# Swapping residues in an antibody against a cyanobacterial DUF4160 protein

The target is a DUF4160 domain-containing protein from Cyanophyceae.

Target sequence: MPTILYIRGWRLFFYSNEGTEPIHIHAQKAEKDCKYWLNVASYEIQEAYSYNMSGKDTREVRKIILQNFDDIVEEWERVFGGQ

Starting antibody Fv, with VH and VL each numbered sequentially: VH: QVQLVQSGAEVKKPGSSVKVSCKASGGTFDGYIVGWVRQAPGQGLEWVGSVLPDLDMTNYARKFQGRVTITADKSSNIAYMELTSLRFEDTAVYYCARSAARIFSPPPPPSLSEMDVWGQGTTVTVSS VL: QSALTQPPSASGSPGQSVTISCTGTYNKFGFYRYVSWYQQHAGKVPKLMIFENSKRPSGVPDRFSGSKSGNTASLTVSGLQAEDEADYYCSSLDGSPLNKVFGGGTKLTVL

Co-folded model of the target and the binder:
Amino acid sequence: MPTILYIRGWRLFFYSNEGTEPIHIHAQKAEKDCKYWLNVASYEIQEAYSYNMSGKDTREVRKIILQNFDDIVEEWERVFGGQ
Amino acid sequence: QVQLVQSGAEVKKPGSSVKVSCKASGGTFDGYIVGWVRQAPGQGLEWVGSVLPDLDMTNYARKFQGRVTITADKSSNIAYMELTSLRFEDTAVYYCARSAARIFSPPPPPSLSEMDVWGQGTTVTVSS
Amino acid sequence: QSALTQPPSASGSPGQSVTISCTGTYNKFGFYRYVSWYQQHAGKVPKLMIFENSKRPSGVPDRFSGSKSGNTASLTVSGLQAEDEADYYCSSLDGSPLNKVFGGGTKLTVL
């Protein structure tokens, strides 16, 4: 599981066995866990699921993902894009 | 339907600053992107910057970086654009616009790039 | 920021079709970006005509259509009417949902 980013206690990462899924990112902090789909054509994100996330947690994670959108896409392509 | 109402025209001297307001009426900025676009006389549309108030995120076009500040107050539904160190070439109509959809609406909304609600524009004239 | 390039002008007679191009639609990863199109009559505020390359907001007539091919998006105006005389801008995002770019605009003249 390569860690992409570690920001404000959030670990952003991919599972190595999910490279056939649409581009996404997992984020974890302690018992908090979520997954977001990235739409590269629109630069939008969509929650796939969340667990044990407050409204504040959700806003923080969404901000981190959007601020690092291109880095996440670049790393996805490096890991799963057959580079 | 939501309407965006901007503050009135301004005449400013070079080196001064201007702060333009944009109020949402019959709607909200909550969950939306608010953008600012300018148009100098006889010229095309030019992106100045935007804010996503829910996440306290801003982005400014490179040519305005360091001279522009864009803010929004969700509770009052007013967005602001402040441009400092004004120059003659900053003479333009400044529009605010709101994204067509909320950023996290289920099911996924249309692209956040489309601005379907526009303010009436605020003419800023920079002259000596 | 990634540039979007439009021809400065286009023209057609009433009833004809005109296509306006917008080049530079790939992002740095080679993915297509969604393109919007805006219509602006002289002295008026811009109006969204096309979003997500080809979709029309409610109230936009179906004679306005959008498409993409390669690095180019296109707006086609069919059945030209005098009221279609306006400036047309393509737009897309660059690296962030908060970072919008516009093409230089195309002045459409109806002869």

Every structure and every effect on binding described here comes from computation, not from experiment.

## Round 1

Q: VH Leu55 rests against target Arg59, Arg62 and Lys63, with a backbone hydrogen bond to Lys63, while VH Ser111 grazes target Glu44. What does VH L55A/S111T do?

A: It is predicted to be severely damaging. No reliable pose emerges. Alanine may be too short to cover the hydrocarbon stems of those basic residues, though the threonine could share the blame.

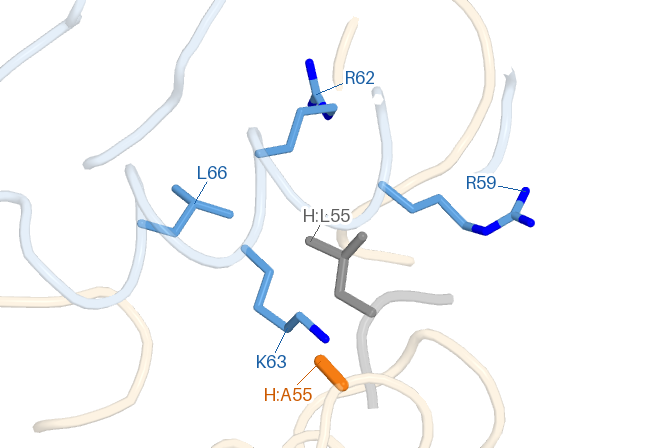
VH L55A near target Arg59, Arg62, Lys63 and Leu66, with the old side chain gray, the new one orange and the target blue. Only one of the repeated predictions is pictured each time, with dashes for its possible hydrogen bonds; the text counts only contacts that most of the models share.

## Round 2

Q: VH Leu112 lies against target Glu44 and shares a backbone hydrogen bond with it, and VL Leu93 contacts target Tyr43. How does VH L112H with VL L93F fare?

A: It scores below the parent sequence. VL Phe93 keeps the Tyr43 contact, but VH His112 only brushes target Ser42 and Glu44. CDR-L1 also loses contacts with target Asp70 and Val73, so the two rings may shift the fit.

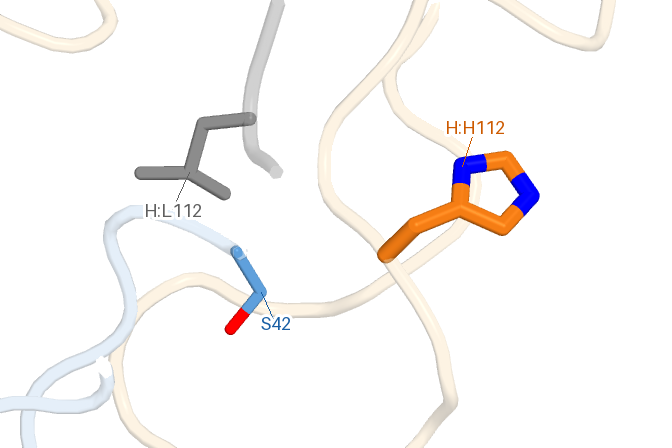
VH L112H near target Ser42, with the old binder laid onto the new pose.

## Round 3

Q: VH Ser99, in CDR-H3, makes no lasting target contact. Does S99A matter?

A: Yes, it is predicted to bind more weakly. The alanine does not engage the target either, but its loop's contacts change. VH Arg102 and Ile103 gain some, while VH Phe104 leaves target Ile45 and VH Leu112 leaves target Glu44. The serine may help shape the loop.

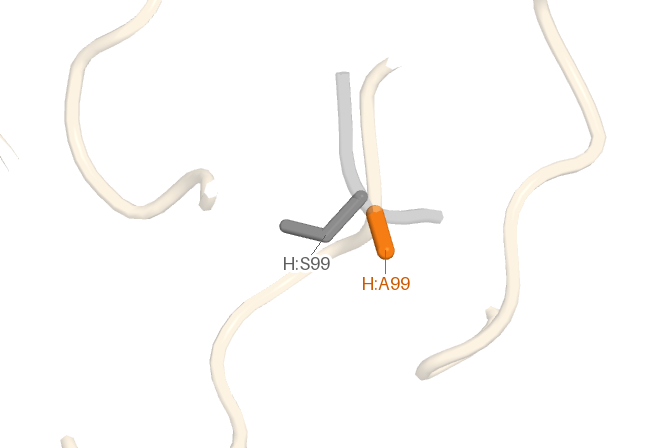
VH S99A, with no target residue close enough to draw.

## Round 4

Q: VH Leu55 covers target Arg59, Arg62 and Lys63, and VH Pro108 sits against target Gln46. What comes of VH L55F/P108N?

A: The pair is strongly disfavored by the calculation. VH Phe55 keeps the backbone hydrogen bond to Lys63 but none of the packing, and VH Asn108 only skims target Ile45 and Gln46. A flat ring may fit this helix poorly, and losing proline may loosen CDR-H3.

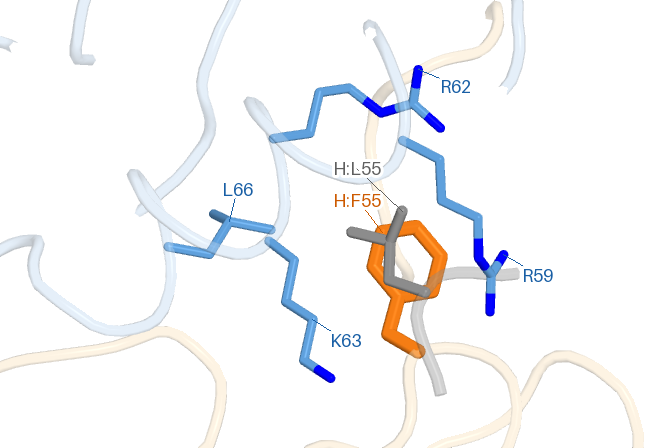
VH L55F beside target Arg59, Arg62, Lys63 and Leu66.

## Round 5

Q: In CDR-L3, VL Gly95 has a backbone hydrogen bond to target Tyr43, and VL Pro97 nestles against target Tyr43 and Leu66. What is the effect of VL G95N/P97W?

A: The change is predicted to be highly deleterious. The complex cannot be modelled with confidence. Tryptophan may be too large for the space beside Tyr43, but neither swap is tested alone.

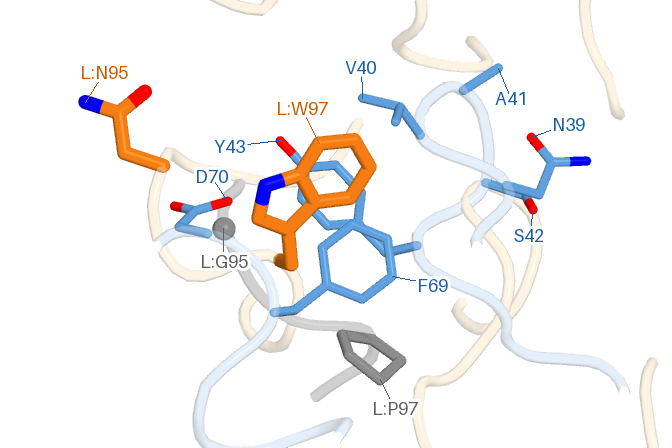
VL G95N/P97W laid onto the earlier pose, near target residues including Tyr43, Phe69 and Asp70.

## Round 6

Q: VL Lys28 leans on target Asp70, and VL Leu93 on target Tyr43. How does VL K28Y/L93D compare with the parent sequence?

A: It scores far below, and no dependable pose is found. The pair removes a positive charge and adds a negative one opposite an acidic part of the target, which could be repulsive. Aspartate is also a poor partner for a tyrosine ring's face.

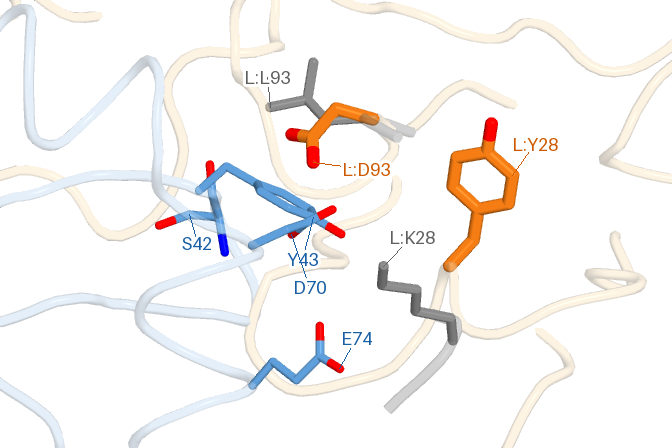
VL K28Y/L93D laid onto the earlier pose, with target Ser42, Tyr43, Asp70 and Glu74.

## Round 7

Q: VL Phe29 spans target Asp70, Val73 and Glu74, while VL Tyr32 just reaches target Ala41. What happens with VL F29L/Y32L?

A: The pair is predicted to be neutral. VL Leu29 retains Val73 and Glu74, and VL Leu32 has no stable contact. A new salt bridge from VL Lys28 to target Asp71 and a hydrogen bond from VL Arg33 to the target Val40 backbone may offset the lost packing.

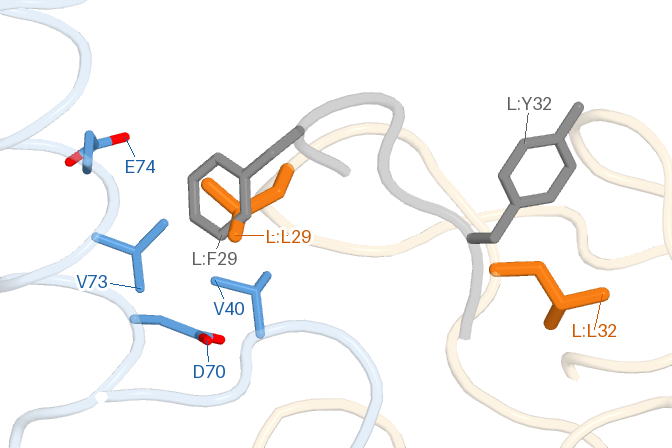
VL F29L/Y32L with target Val40, Asp70, Val73 and Glu74.

## Round 8

Q: VH Ile103 lightly touches target Ile45 and Leu66, and VL Ser96 grazes target Tyr43. What does VH I103F with VL S96Y bring?

A: This variant is predicted to bind more weakly. VL Tyr96 reaches target Gln67, but VH Phe103 finds no steady partner. The small hydrophobic patch may suit isoleucine's shape better, although either swap could be responsible.

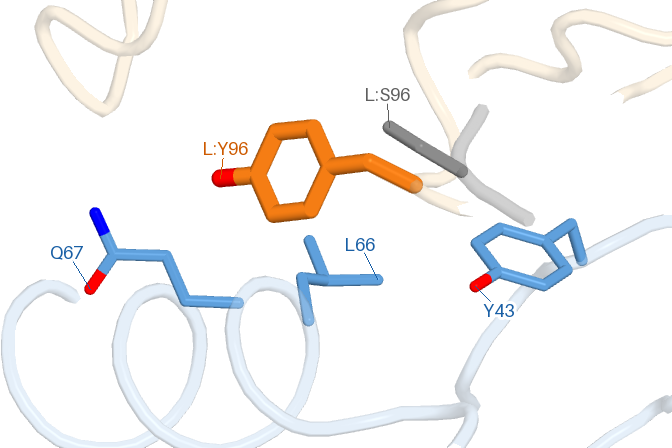
VL S96Y with target Tyr43, Leu66 and Gln67.

## Round 9

Q: VH Ile103 sits at the edge of target Ile45 and Leu66, and VL Phe31 lies against target Val40 and Glu77. How is VH I103V with VL F31D judged?

A: The calculation disfavors it. VH Val103 brushes only Ile45, VL Asp31 has no stable contact, and VL Phe29 loses target Asp70 and Val73. Replacing a ring with a carboxylate near Glu77 plausibly costs packing and adds repulsion.

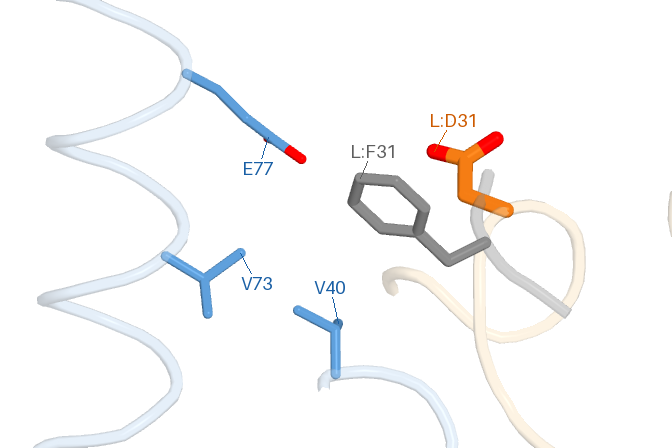
VL F31D near target Val40, Val73 and Glu77.

## Round 10

Q: VL Lys100 has no persistent contact with the target. Does K100R change anything?

A: It is predicted to be tolerated, without gain. Arginine keeps the charge and also stays clear of the target. In CDR-H3, VH Arg102 picks up target Glu44 as VH Phe104 and Leu112 shed contacts, apparently an even trade.

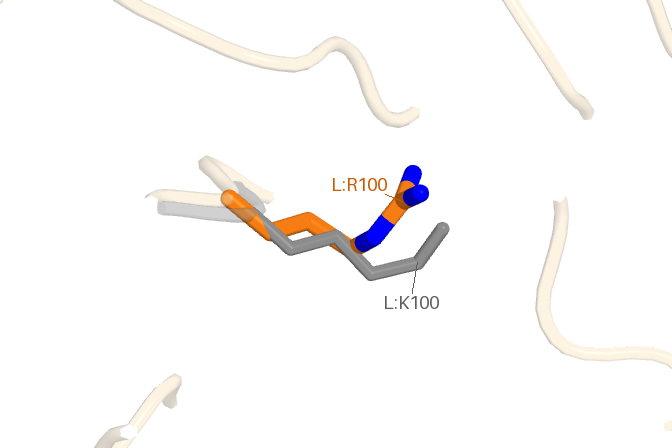
VL K100R, with no target residue within drawing range.

## Round 11

Q: VH Leu112 meets target Glu44 through packing and a backbone hydrogen bond. What follows from L112I?

A: The swap is predicted to be advantageous and joins the parent sequence. VH Ile112 itself makes no steady contact. Instead, VH Arg102 lies against Glu44 and forms a backbone-to-backbone hydrogen bond with target Ile45, while VH Ile103 replaces Phe104 on Ile45.

The β-branched side chain may favor a loop shape that pairs with this target strand. Simply releasing Glu44 seems insufficient, since the histidine variant in round 2 largely does that too.

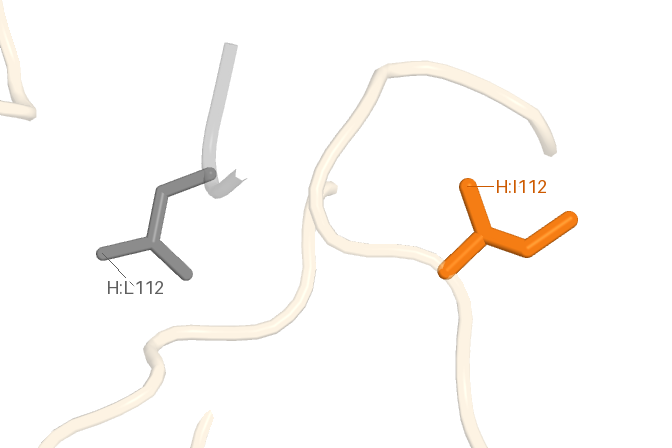
VH L112I, with the old binder laid onto the new pose and no target residue near enough to draw.

## Round 12

Q: VH Leu55 contacts target Arg59, Arg62 and Lys63, and VL Pro97 contacts target Tyr43 and Leu66. How does VH L55D with VL P97L do?

A: It scores far below the parent sequence and yields no trustworthy pose. Aspartate looks complementary to three basic residues, but it gives up leucine's nonpolar surface, which may matter more. The VL swap could also contribute.

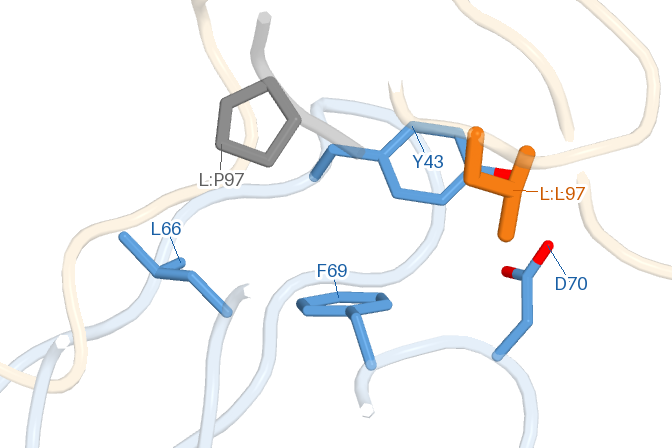
VL P97L laid onto the earlier pose, with target Tyr43, Leu66, Phe69 and Asp70.

## Round 13

Q: VL Asp94 skims target Tyr43, and VL Pro97 rests on target Tyr43 and Leu66. What about VL D94E/P97I?

A: The pair is predicted to bind more tightly, and both swaps carry forward. VL Glu94 remains peripheral, while VL Ile97 keeps proline's partners and adds target Glu44. That broader coverage may outweigh the loss of VH Arg102's bond to target Ile45 and VH Leu55's packing on target Lys63, though neither swap is isolated.

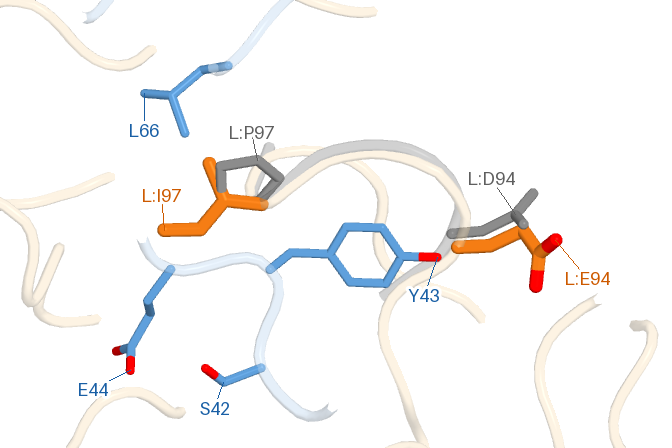
VL D94E/P97I with target Ser42, Tyr43, Glu44 and Leu66.

## Round 14

Q: VL Tyr32 makes glancing contact with target Ala41, and VL Gly95 has its backbone hydrogen bond to target Tyr43. Where does VL Y32G/G95M land?

A: It scores about level with the parent sequence, which stays unchanged. VL Gly32 grazes target Val40 and Ala41, and VL Met95 preserves the hydrogen bond. Glycine therefore seems dispensable at VL 95, as the bond uses the main chain.

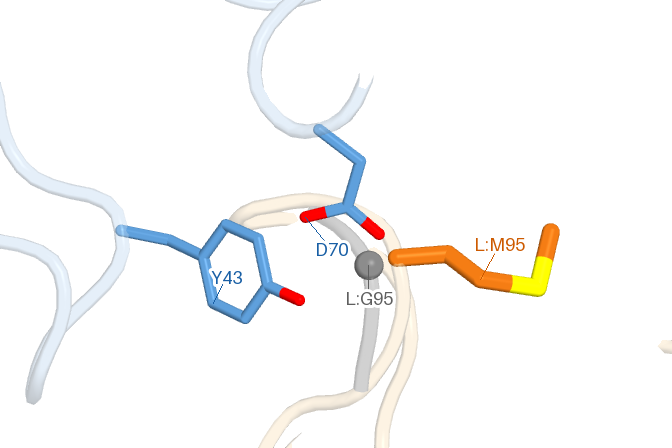
VL G95M beside target Tyr43 and Asp70.

## Round 15

Q: Neither VH Ala100 nor VL Gly30 holds a steady target contact. What results from VH A100K with VL G30A?

A: The combination is predicted to be beneficial and becomes the parent sequence. VH Lys100 just reaches target Glu44, and VL Ala30 remains out of contact. VH Arg102 gains a backbone hydrogen bond to Glu44, and VL Tyr32 now meets target Val40 and hydrogen-bonds to target Glu77, though VL Phe29 and VH Met57 lose contacts. Extra positive charge near Glu44 or a stiffer CDR-L1 could explain the gain.

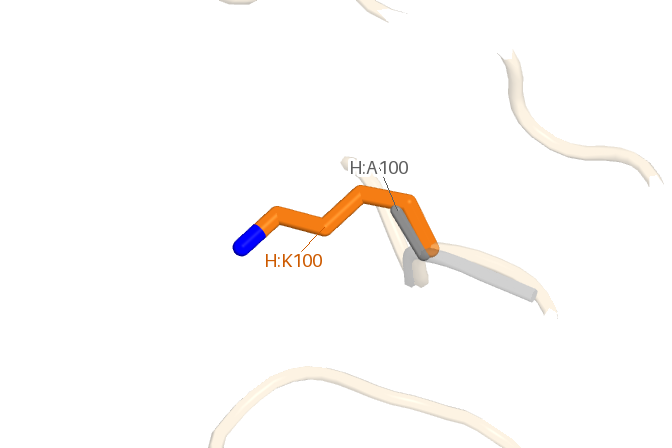
VH A100K, with no target residue close enough to be shown.

## Round 16

Q: VH Leu55 lies on target Arg59 and Arg62, and VH Arg102 holds target Glu44 by packing, a backbone hydrogen bond and a salt bridge. How does VH L55M/R102W fare?

A: It is predicted to bind much more weakly. VH Met55 keeps leucine's contacts and adds target Lys63. VH Trp102 retains the packing and hydrogen bond but cannot form the salt bridge. That lost charge pair is the likeliest cause, although every variant replacing VH Leu55 has fared badly.

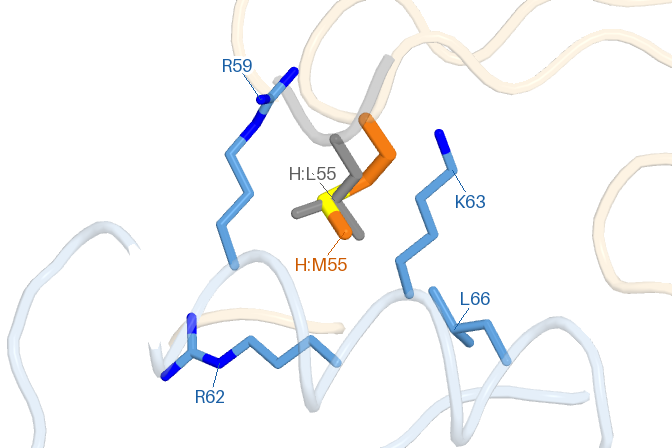
VH L55M with target Arg59, Arg62, Lys63 and Leu66.

## Round 17

Q: VL Tyr32 now contacts target Val40 and Val73 and hydrogen-bonds to target Glu77. What does Y32D do?

A: It is predicted to be neutral and is not kept. VL Asp32 gives up those contacts and only brushes target Ala41, while VH Pro107 gains target Gln46. The tyrosine's contacts apparently add little, which also makes them a doubtful explanation for round 15.

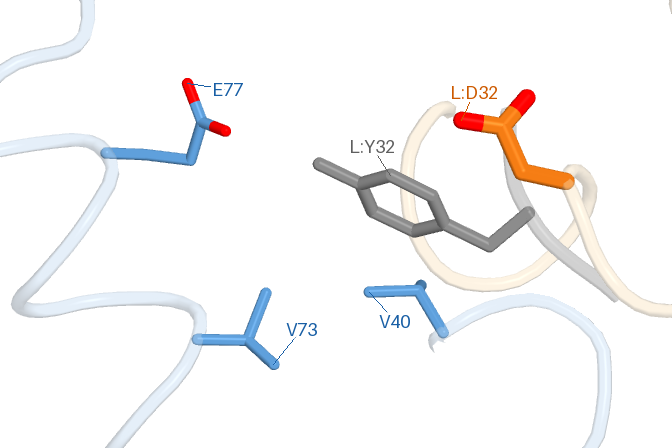
VL Y32D near target Val40, Val73 and Glu77.

## The final design

The best design combines VH A100K/L112I with VL G30A/D94E/P97I. It scores far above the starting antibody, and its interface is modelled with confidence.

Final sequence: VH: QVQLVQSGAEVKKPGSSVKVSCKASGGTFDGYIVGWVRQAPGQGLEWVGSVLPDLDMTNYARKFQGRVTITADKSSNIAYMELTSLRFEDTAVYYCARSKARIFSPPPPPSISEMDVWGQGTTVTVSS VL: QSALTQPPSASGSPGQSVTISCTGTYNKFAFYRYVSWYQQHAGKVPKLMIFENSKRPSGVPDRFSGSKSGNTASLTVSGLQAEDEADYYCSSLEGSILNKVFGGGTKLTVL

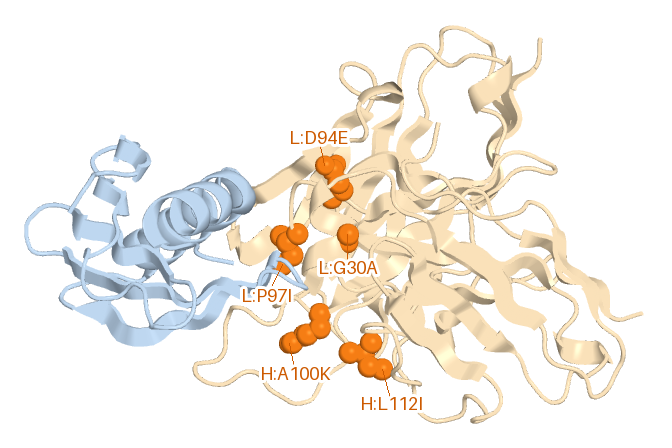
The final complex, with the target pale blue, the binder pale orange and the changed side chains as orange spheres.

## What this target wants

The predictions favor a binder that grips the target's Val40–Ile45 stretch and the neighboring helix. Around target Tyr43, they favor aliphatic side chains at VL 93 and 97, specifically leucine and isoleucine, plus a backbone hydrogen bond from VL 95. VL Tyr34 pairs with the backbone of target Ala41, and VL Arg33 contacts Tyr43 while forming a salt bridge to target Asp70.

Target Glu44 appears to want positive charge, supplied by VH Arg102 with VH Lys100 nearby. VH Ile103 covers target Ile45, and isoleucine at VH 112 seems to help indirectly. On the helix, VH Leu55 and Met57 lay nonpolar side chains across target Arg59, Arg62, Lys63 and Leu66, while VH Asp56 shares a backbone hydrogen bond with Lys63.

The calculations argue against replacing VH Leu55, Arg102 or Ile103, placing aspartate at VL 31 or 93, and putting large rings at VL 93 or 97, though all of that evidence comes from paired swaps. VH Ser99 is worth keeping despite its lack of contacts. VL 32 is the most forgiving position, with leucine, glycine and aspartate all predicted to be tolerated.